The target is ubiquitin-related modifier 1 from Nosema bombycis, and the binder is a 91-residue minibinder. The site combines a greasy patch on the target's strands with polar loops and a neighboring helix. Every structure and binding outcome here is computed rather than measured.

Target sequence: MLVKFSGASNEELNRTPLVLPNSFKKIKDLFEFLSKEHPETRESFLEVDGRVKDGTLVIVDDQDWELLGSEEYELKGEDIILISSLHGG

Starting binder: DPEEAKLPPGERRPYRIRRLKRILRNKPILLGKLGAFYAMYDAAYKREVAAGSSAAIVNNASNTLELADFLIKKTKRRIPEHKRELAAALA

This is the structural model for those sequences.
Amino acid sequence: MLVKFSGASNEELNRTPLVLPNSFKKIKDLFEFLSKEHPETRESFLEVDGRVKDGTLVIVDDQDWELLGSEEYELKGEDIILISSLHGG
Amino acid sequence: DPEEAKLPPGERRPYRIRRLKRILRNKPILLGKLGAFYAMYDAAYKREVAAGSSAAIVNNASNTLELADFLIKKTKRRIPEHKRELAAALA
């Protein structure tokens, strides 16, 4: 699966999608792994525990994750896109 | 759809209809959010250019605009495809 980030302050994270195995059952399991093993995601996208920061747009293939059940969504090998919400500054 | 294939034959058509209706309800909502993100990053792009910000900061905004535009176009193209699938499942 591919996980693409956009709008991060970290330029490297924005440039190259992460290539990950299709071994995560739920999307929250993926995000917990990303927060732990890719701590650069914590500035703009993920909390330390893998919760998604407020206002972040999470797209699973061509669907908003919020209408798929958010954290509890069961992955089927989709590509994931996270777009950061700009802060008020 | 892998989830549909796991169902007994008599449950597949009702599942397909529910799934397609959810997808078609979701896509306009996603388009609205993408439009809002596009507007937000467009404003940020203009502010950062006017402020003389670094190429990295300006390009981050413009690259996100480009991604949002791509996703808007892709999402719009998929809507008539799903509408045809739903009509076929309802027939």
């Amino acid at each position: 699966m591919l996980v693409k980030f956009s709008g991060a302050s970290n330029e490297e994270l924005n440039r190259t999608p992460l290539v990950l195995p299709n071994s995560f059952k739920k999307i929250k399991d993926l995000f917990e792994f990303l927060s732990k093993e890719h701590p650069e995601t914590r500035e703009s996208f993920l909390e330390v525990d893998g919760r998604v920061k407020d206002g972040t747009l999470v797209i699973v293939d061509d669907q908003d994750w919020e209408l798929l059940g958010s954290e509890e969504y069961e992955l089927k090998g989709e590509d994931i896109i996270l777009i950061s919400s700009l802060h008020g500054g | 759809d892998p989830e549909e294939a796991k169902l007994p034959p008599g449950e597949r058509r009702p599942y397909r209809i529910r799934r397609l209706k959810r997808i078609l309800r979701n896509k306009p909502i996603l388009l609205g959010k993408l439009g809002a993100f596009y507007a937000m990053y467009d404003a940020a792009y203009k502010r950062e250019v006017a402020a003389g910000s670094s190429a990295a900061i300006v390009n981050n905004a413009s690259n996100t605009l480009e991604l949002a535009d791509f996703l808007i176009k892709k999402t719009k193209r998929r809507i008539p495809e799903h509408k045809r699938e739903l009509a076929a499942a309802l027939a």

The binder's second helix lies across target L57, I59 and I83, reaching the D62 to D64 loop at one end and S84 to L86 at the other. Its third helix meets target K4, S6, G7 and I81. Mutations are always in the binder, and each mutant is compared with the reference, the best design so far, which begins as the starting binder.

Q: Mutant 1 has I to L at position 23, in the second helix, where the isoleucine grazes target Q63. How does this affect predicted affinity?

A: Predicted affinity increases, and this mutant becomes the reference. L23 packs against target Q63, and binder K27 gains a salt bridge to target D62. Leucine branches farther from the backbone, which probably suits both the helix and the reach to Q63.

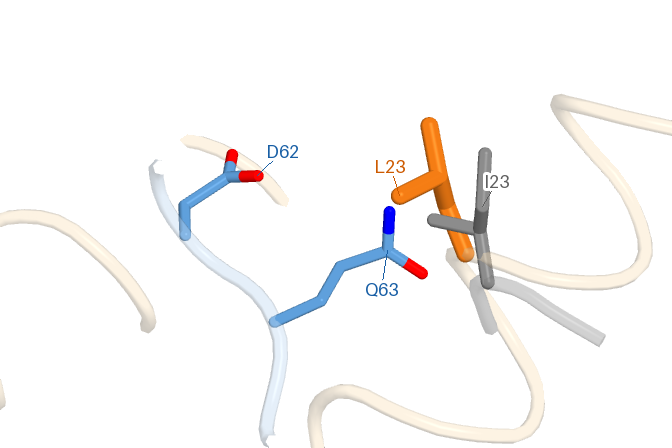
I to L at position 23 near target D62 and Q63, with the old side chain gray, the new one orange and target residues blue. Here and below, any dashes link polar atoms that lie close in one sampled model; a bond that most other predictions lack is treated as absent in the text.

Q: Mutant 2 has K to E at position 76, a third-helix residue with no lasting target contact. Does it reduce predicted binding?

A: No, predicted binding holds, and the reference stays. E76 makes no lasting contact either, which is probably why reversing the charge matters so little.

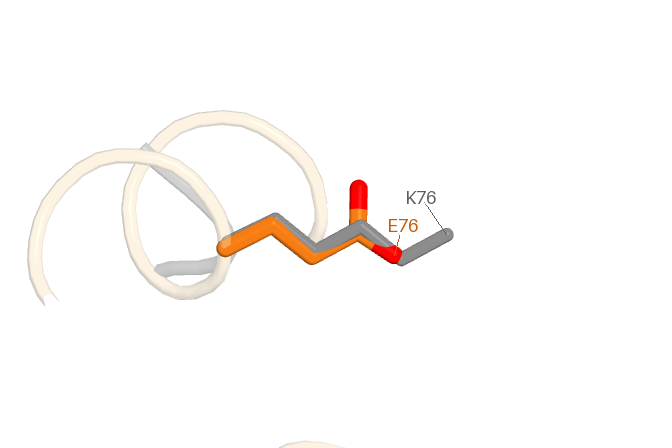
K to E at position 76, with no target residue close enough to draw.

Q: Mutant 3 has F to M at position 37, Y to F at 41 and A to K at 44, all in the second helix. F37 rests on target L57 and I83. Y41 touches target G7 and L86 and hydrogen-bonds to the S84 backbone, while A44 brushes L86. Is predicted binding left intact?

A: No, it is impaired in the model. M37 keeps the greasy contacts and K44 meets target H87, but F41 loses the hydrogen bond and the L86 contact. The missing hydroxyl may matter, though the three mutations cannot be separated.

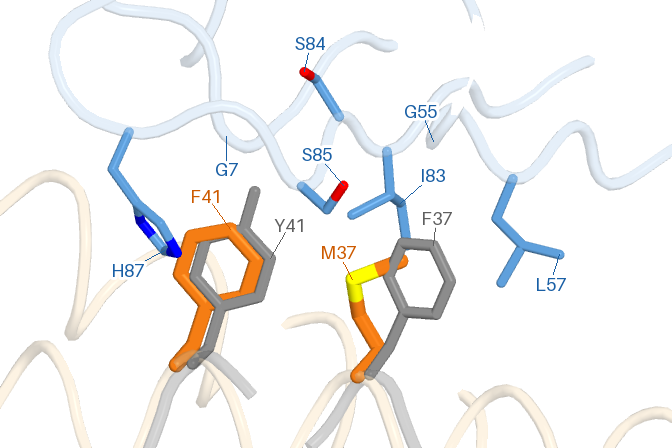
Y to F at position 41 and F to M at 37, near target G7, L57, I83 and S84.

Q: Mutant 4 has only Y to H at position 41, replacing the ring that touches target G7, S84 and L86. Would it disrupt modelled binding?

A: Yes, modelled binding is weaker. H41 keeps the same partners and even the hydrogen bond, so its contacts don't explain the drop. Perhaps the smaller, more polar ring fills the space less well.

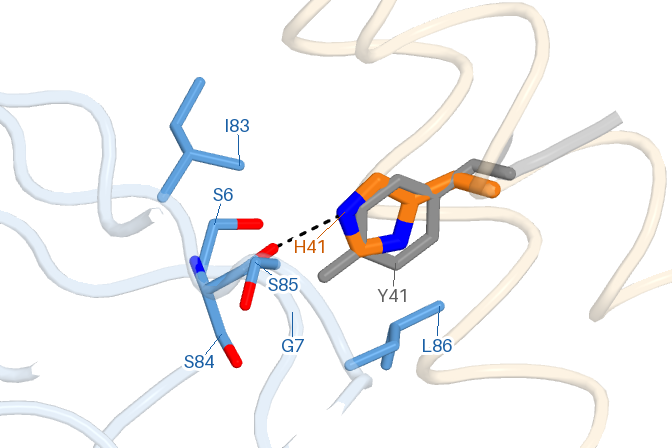
Y to H at position 41, near target G7, S84 and L86.

Q: Mutant 5 has I to V at position 29, N to L at 60 and R to K at 78. I29 touches target L67. In the third helix, N60 touches target G7 and hydrogen-bonds to N14 and the A8 backbone, while R78 skims target D62. If only predicted improvements qualify, does this one?

A: It doesn't; predicted binding is flat. V29 still touches target L67, K78 has no steady partner, and L60 retains only target G7. The hydrogen bonds at 60 appear dispensable, although new contacts from binder N26 to target Q63 and D64 could be compensating.

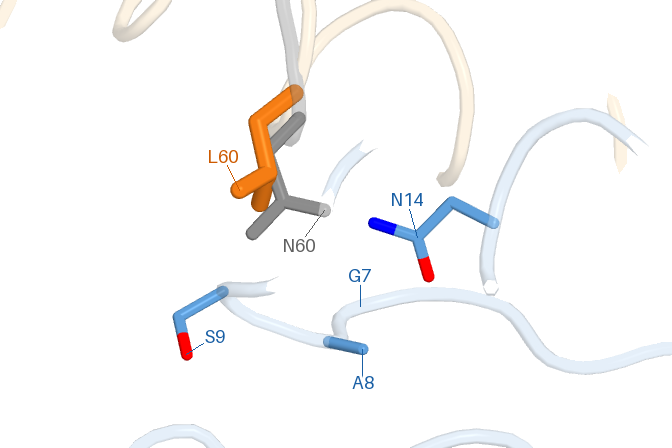
N to L at position 60, near target G7, A8 and N14.

Q: Mutant 6 has R to Q at position 22, where the second-helix arginine lightly touches target Q63 and L68. Is predicted binding better, or not?

A: Not better; the prediction is about the same. Q22 touches the same pair just as lightly, suggesting that the positive charge contributes little.

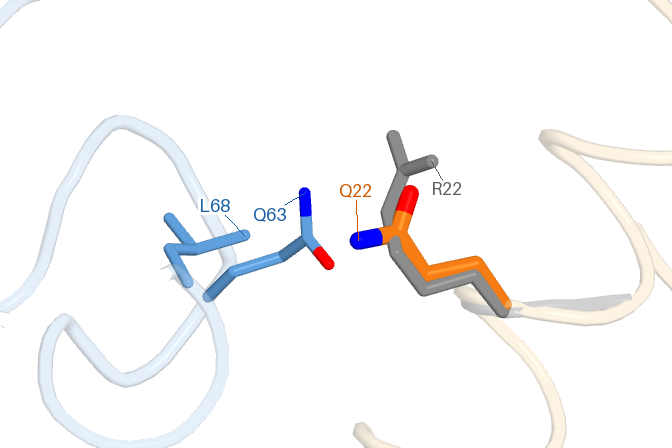
R to Q at position 22, near target Q63 and L68.

Q: Mutant 7 has L to Y at position 23, L to Y at 30 and T to S at 64. L23 meets target Q63, and L30 sits on target I59. T64, in the third helix, hydrogen-bonds to target S6 and the G7 backbone. What happens to predicted affinity?

A: Predicted affinity falls sharply. Yet the old contacts persist, and Y30 adds target D62 and D64, so the contacts offer no explanation. Crowding by two new rings or loss of threonine's methyl group is possible.

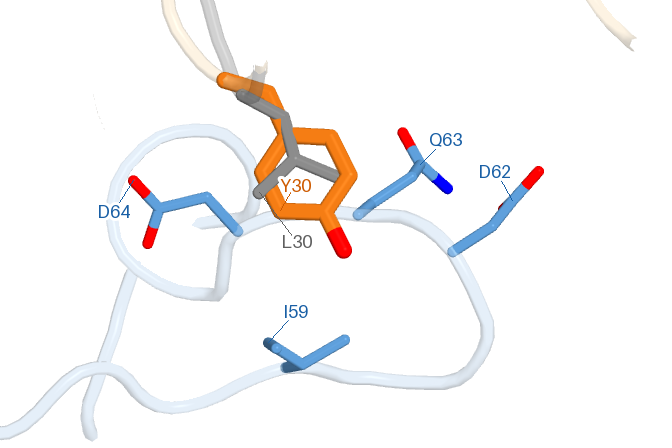
L to Y at position 30, near target I59, D62, Q63 and D64.

Q: Mutant 8 has L to A at position 23, L to Y at 30 and N to V at 60. The old residues meet target Q63, I59 and the G7, A8 and N14 cluster, respectively. Does this reduce predicted binding?

A: No, binding is predicted to hold, and the reference stays. A23 loses contact, V60 keeps only target G7, and Y30 again reaches target I59, D62 and D64. Tyrosine at 30 can therefore be tolerated, so mutant 7's drop probably involves Y23, S64 or the combination.

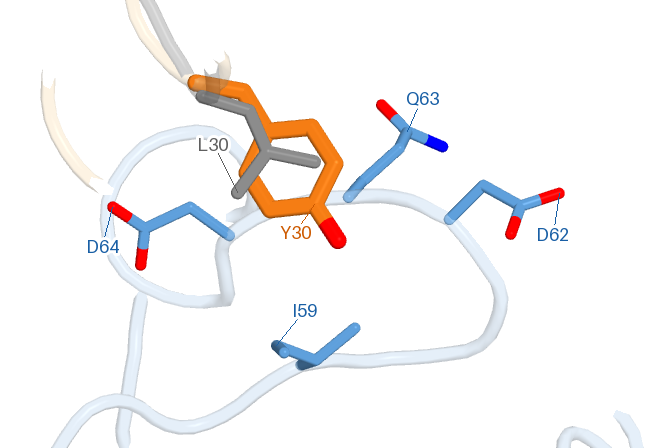
L to Y at position 30 in mutant 8, near target I59, D62 and D64.

Q: Mutant 9 has L to G at position 23, L to M at 30 and T to I at 64. The leucines touch target Q63 and I59, and the threonine bonds to target S6 and G7. Does predicted binding stay intact?

A: No, it is badly impaired in the model. G23 touches nothing, M30 spreads to target Q63 and D64, and I64 trades its hydrogen bonds for packing on target G7 and I83. Glycine may loosen the helix, and isoleucine may suit this polar spot poorly, but neither is tested alone.

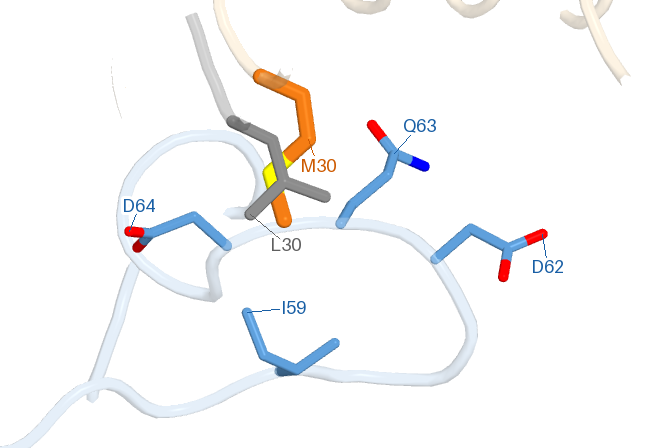
L to M at position 30, near target I59, Q63 and D64.

Q: Mutant 10 has R to F at position 22, L to F at 67 and R to L at 78. R22 grazes target Q63 and L68, the third helix's L67 lies on target K4 and I83, and R78 grazes target D62. Would these disrupt predicted binding?

A: No, they enhance predicted binding, and all three enter the new reference. F22 packs on target L67 and L68, F67 covers target K4, S6, I81 and I83, and L78 leans on target D62. Binder R19 and N26 also gain hydrogen bonds, while K27 loses its salt bridge and T64 its bond to target S6. Covering more greasy surface plausibly helps, though no single mutation can be credited.

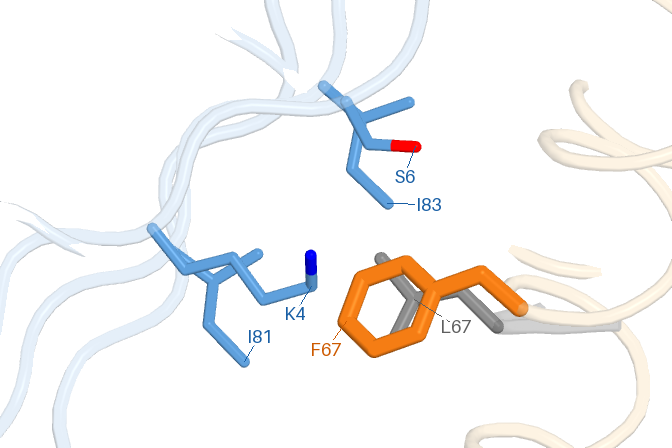
L to F at position 67, near target K4, S6, I81 and I83.

Q: Mutant 11 has E to D at position 48, a second-helix residue without a steady target partner. Does it qualify as a predicted improvement?

A: It doesn't; predicted binding is level. D48 keeps the charge and likewise finds no partner.

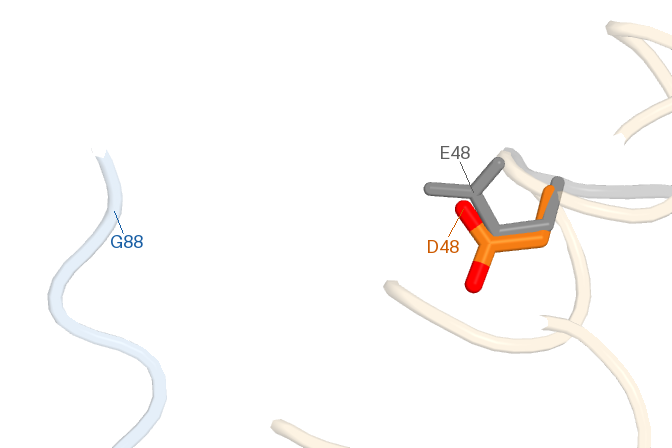
E to D at position 48, with target G88 drawn.

Q: Mutant 12 has E to G at position 48, removing that unpartnered side chain altogether. Is modelled binding better, or not?

A: Not better; modelled binding is much the same. G48 makes no steady contact, so this position seems to lie outside the working interface.

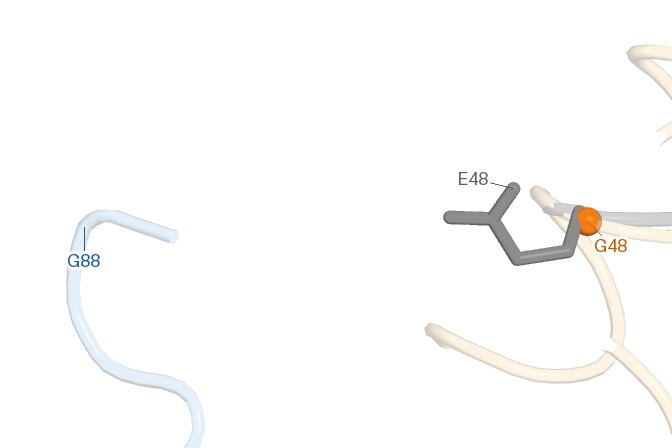
E to G at position 48, with target G88 drawn.

Q: Mutant 13 has N to L at position 26. This second-helix asparagine packs against target Q63, D64 and L67 and hydrogen-bonds to the D64 backbone. What is the effect on predicted affinity?

A: Predicted affinity decreases greatly. L26 retains only target L67, and binder R19, F22 and L30 each lose a contact nearby. Leucine is similar in size but cannot form the hydrogen bond, and it probably sits poorly against this polar loop.

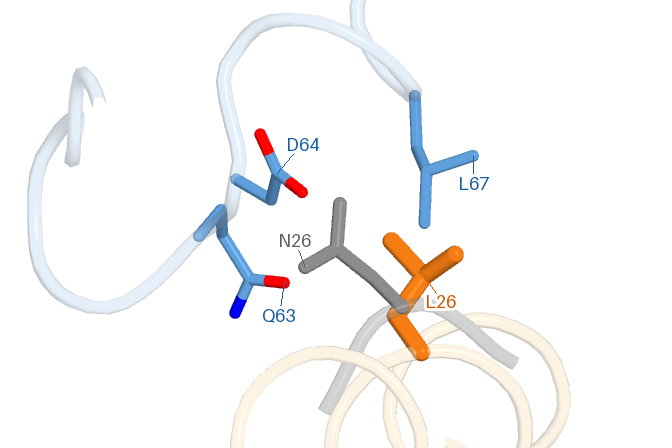
N to L at position 26, near target Q63, D64 and L67.

Q: Mutant 14 has K to R at position 27, F to W at 37 and F to R at 67. K27 hydrogen-bonds to the target D62 backbone, F37 covers target L57, I83 and S85, and F67 covers target K4, S6, I81 and I83. Is predicted binding reduced?

A: Yes, the predicted reduction is large. R27 keeps lysine's contacts, and W37 swaps target S85 for a bond to the S84 backbone. R67 abandons the isoleucines for target N14 and the F5 backbone. Uncovering that greasy patch is a likely cost, though W37 may share the blame.

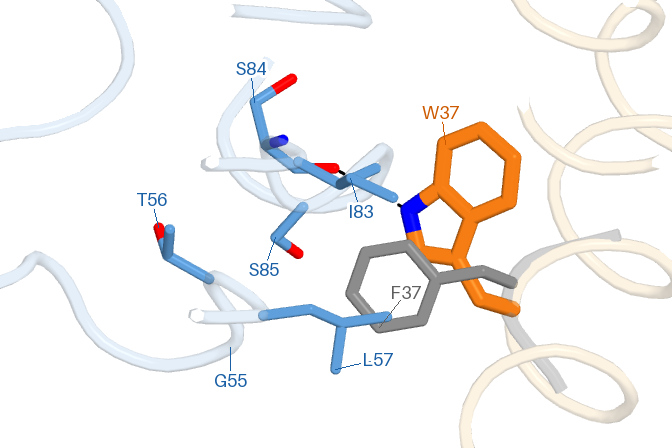
F to W at position 37, near target L57, I83, S84 and S85.

Q: Mutant 15 has E to K at position 3, L to F at 30 and F to W at 37. E3, in the first helix, touches target K76. L30 now spans target I59 and D62 to D64, and F37 covers target L57, I83 and S85. Does predicted binding survive intact?

A: No, it is severely impaired in the model. K3 scarcely touches target K76, perhaps through charge repulsion. F30 keeps leucine's partners, while W37 leaves target S85 and bonds to the G55 backbone. Both mutants containing W37 fare badly, hinting that it is too bulky, but it never appears alone.

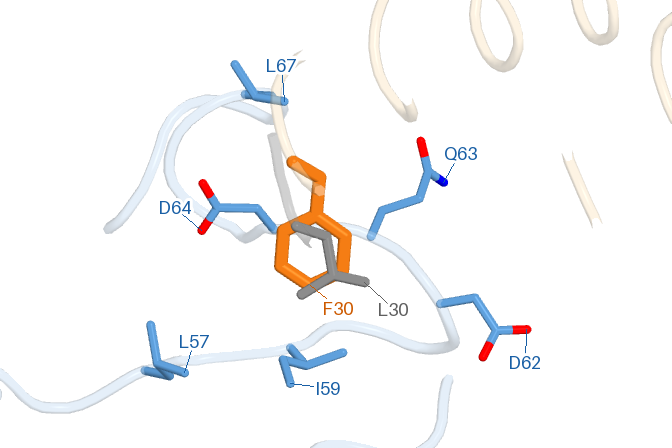
L to F at position 30, near target I59, D62, Q63 and D64.

Q: Mutant 16 has F to W at position 22, I to V at 29 and L to I at 30. F22 lies on target L67 and L68, I29 on target L67, and L30 on target I59 and D62 to D64. Would modelled binding be disrupted?

A: Yes, modelled binding is heavily disrupted. W22 adds target Q63, but I30 loses target D62 and Q63, and the hydrogen bonds from binder R19 and N26 disappear. V29 keeps its contact and was tolerated in mutant 5, so W22 or I30 more likely unsettles the fit against the loop.

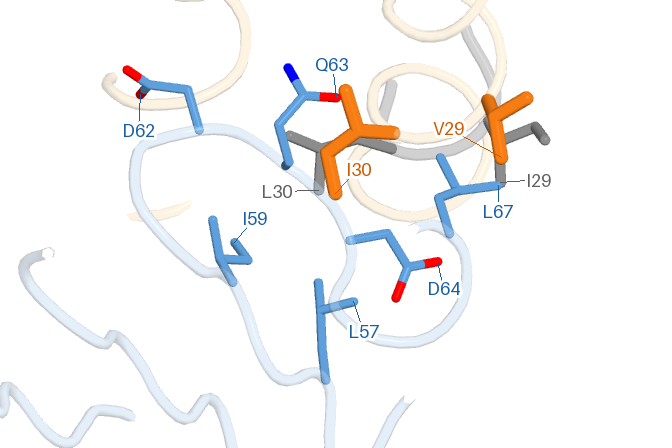
L to I at position 30 and I to V at 29, near target I59, D62, Q63 and L67.

Q: Mutant 17 has N to S at position 26, K to S at 27 and F to L at 67. N26 and K27 bond to the backbone of target D64 and D62, respectively, and F67 covers target K4, S6, I81 and I83. Does it qualify as a predicted gain?

A: It doesn't; predicted binding goes down. The serines make neither hydrogen bond, and binder L67 reaches only target K4 and I83. All three side chains are smaller and probably fall short of their partners.

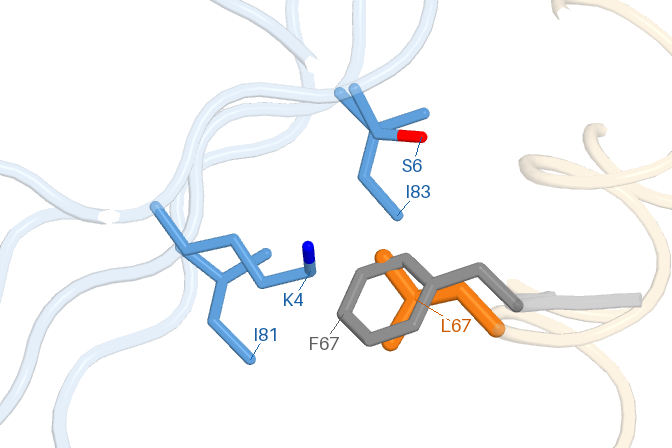
F to L at position 67, near target K4, S6, I81 and I83.

Q: Mutant 18 has E to L at position 3, R to Y at 19 and Y to F at 41. E3 touches target K76, and the second helix's R19 hydrogen-bonds to target Q63. Y41 meets target G7, L86 and the S84 backbone. Is predicted binding better, or not?

A: It is predicted to be worse. L3 still touches target K76, Y19 only brushes target Q63, and F41 rests on target G7 and I83 without a hydrogen bond. Either lost bond could matter, and every replacement of Y41 has accompanied a decline.

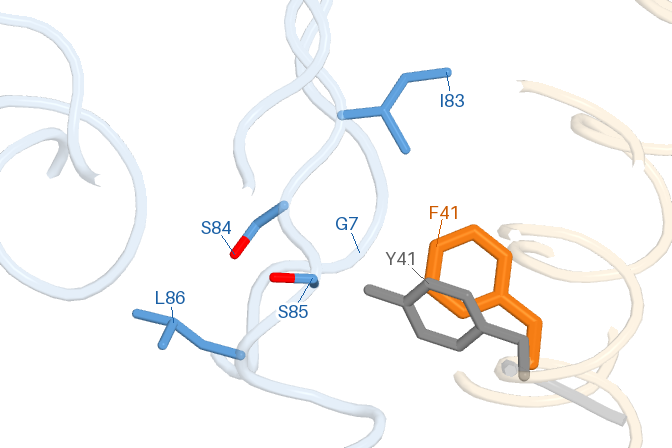
Y to F at position 41, near target G7, I83, S84 and L86.

Q: Mutant 19 has L to K at position 30, M to Q at 40 and L to N at 71. L30 spans target I59 and D62 to D64, M40 in the same helix touches target S85, and L71 in the third skims target I59, I81 and I83. How does predicted affinity respond?

A: Predicted affinity drops steeply, and the model cannot place the binder reliably, so the new contacts are unknown. Three greasy side chains become polar or charged together, which presumably leaves the target's hydrophobic patch poorly matched.

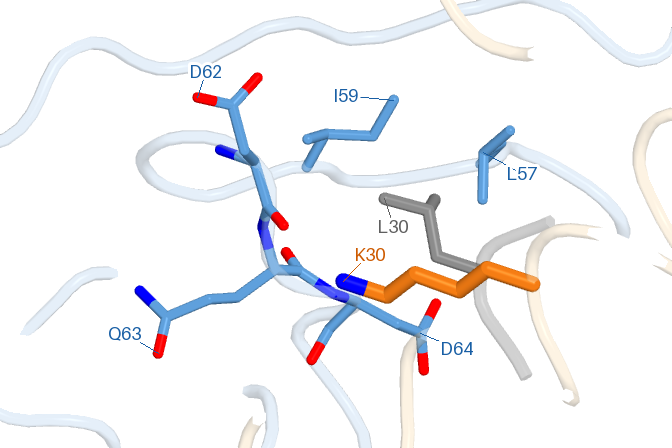
L to K at position 30, laid onto the reference pose near target L57, I59, D62 and D64.

The best design overall is mutant 10, carrying I to L at position 23, R to F at 22, L to F at 67 and R to L at 78. It is predicted to bind far better than the starting binder, with a confidently modelled interface.

Final binder: DPEEAKLPPGERRPYRIRRLKFLLRNKPILLGKLGAFYAMYDAAYKREVAAGSSAAIVNNASNTLEFADFLIKKTKRLIPEHKRELAAALA

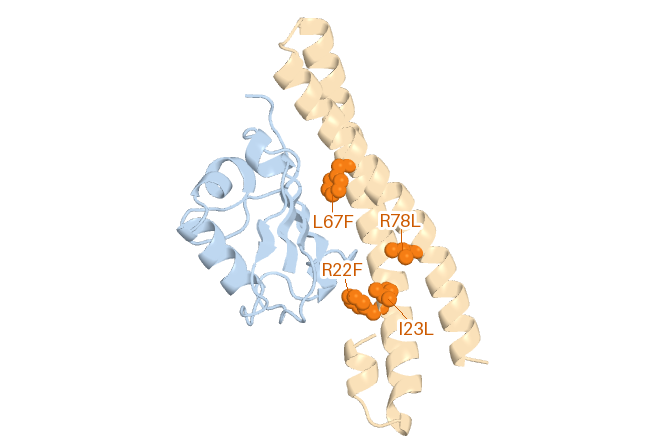
The final complex, with the target pale blue, the binder pale orange and side chains that differ from the start as orange spheres.

The predictions favor hydrophobic cover for target L57, I59, I81 and I83, supplied by binder L30, L34, F37 and F67. They also favor F22 against target L67 and L68, and leucine over isoleucine at 23. Support for F22, F37 and F67 comes only from combined mutations.

Around that center, the predictions favor well-placed polar groups. The clearest cases are binder N26, bonded to the target D64 backbone, and Y41, which offers both a large ring and a bond to the S84 backbone. Binder R19, K27, K33 and K74 add polar partners for target D62 to E66. Binder positions 48 and 76 look permissive, and 60 tolerates greasy replacements in the combinations tried.

The predictions argue against leucine at 26 and histidine at 41. Less directly, they discourage phenylalanine at 41, tryptophan at 37, replacing T64, and putting charged side chains over the greasy patch.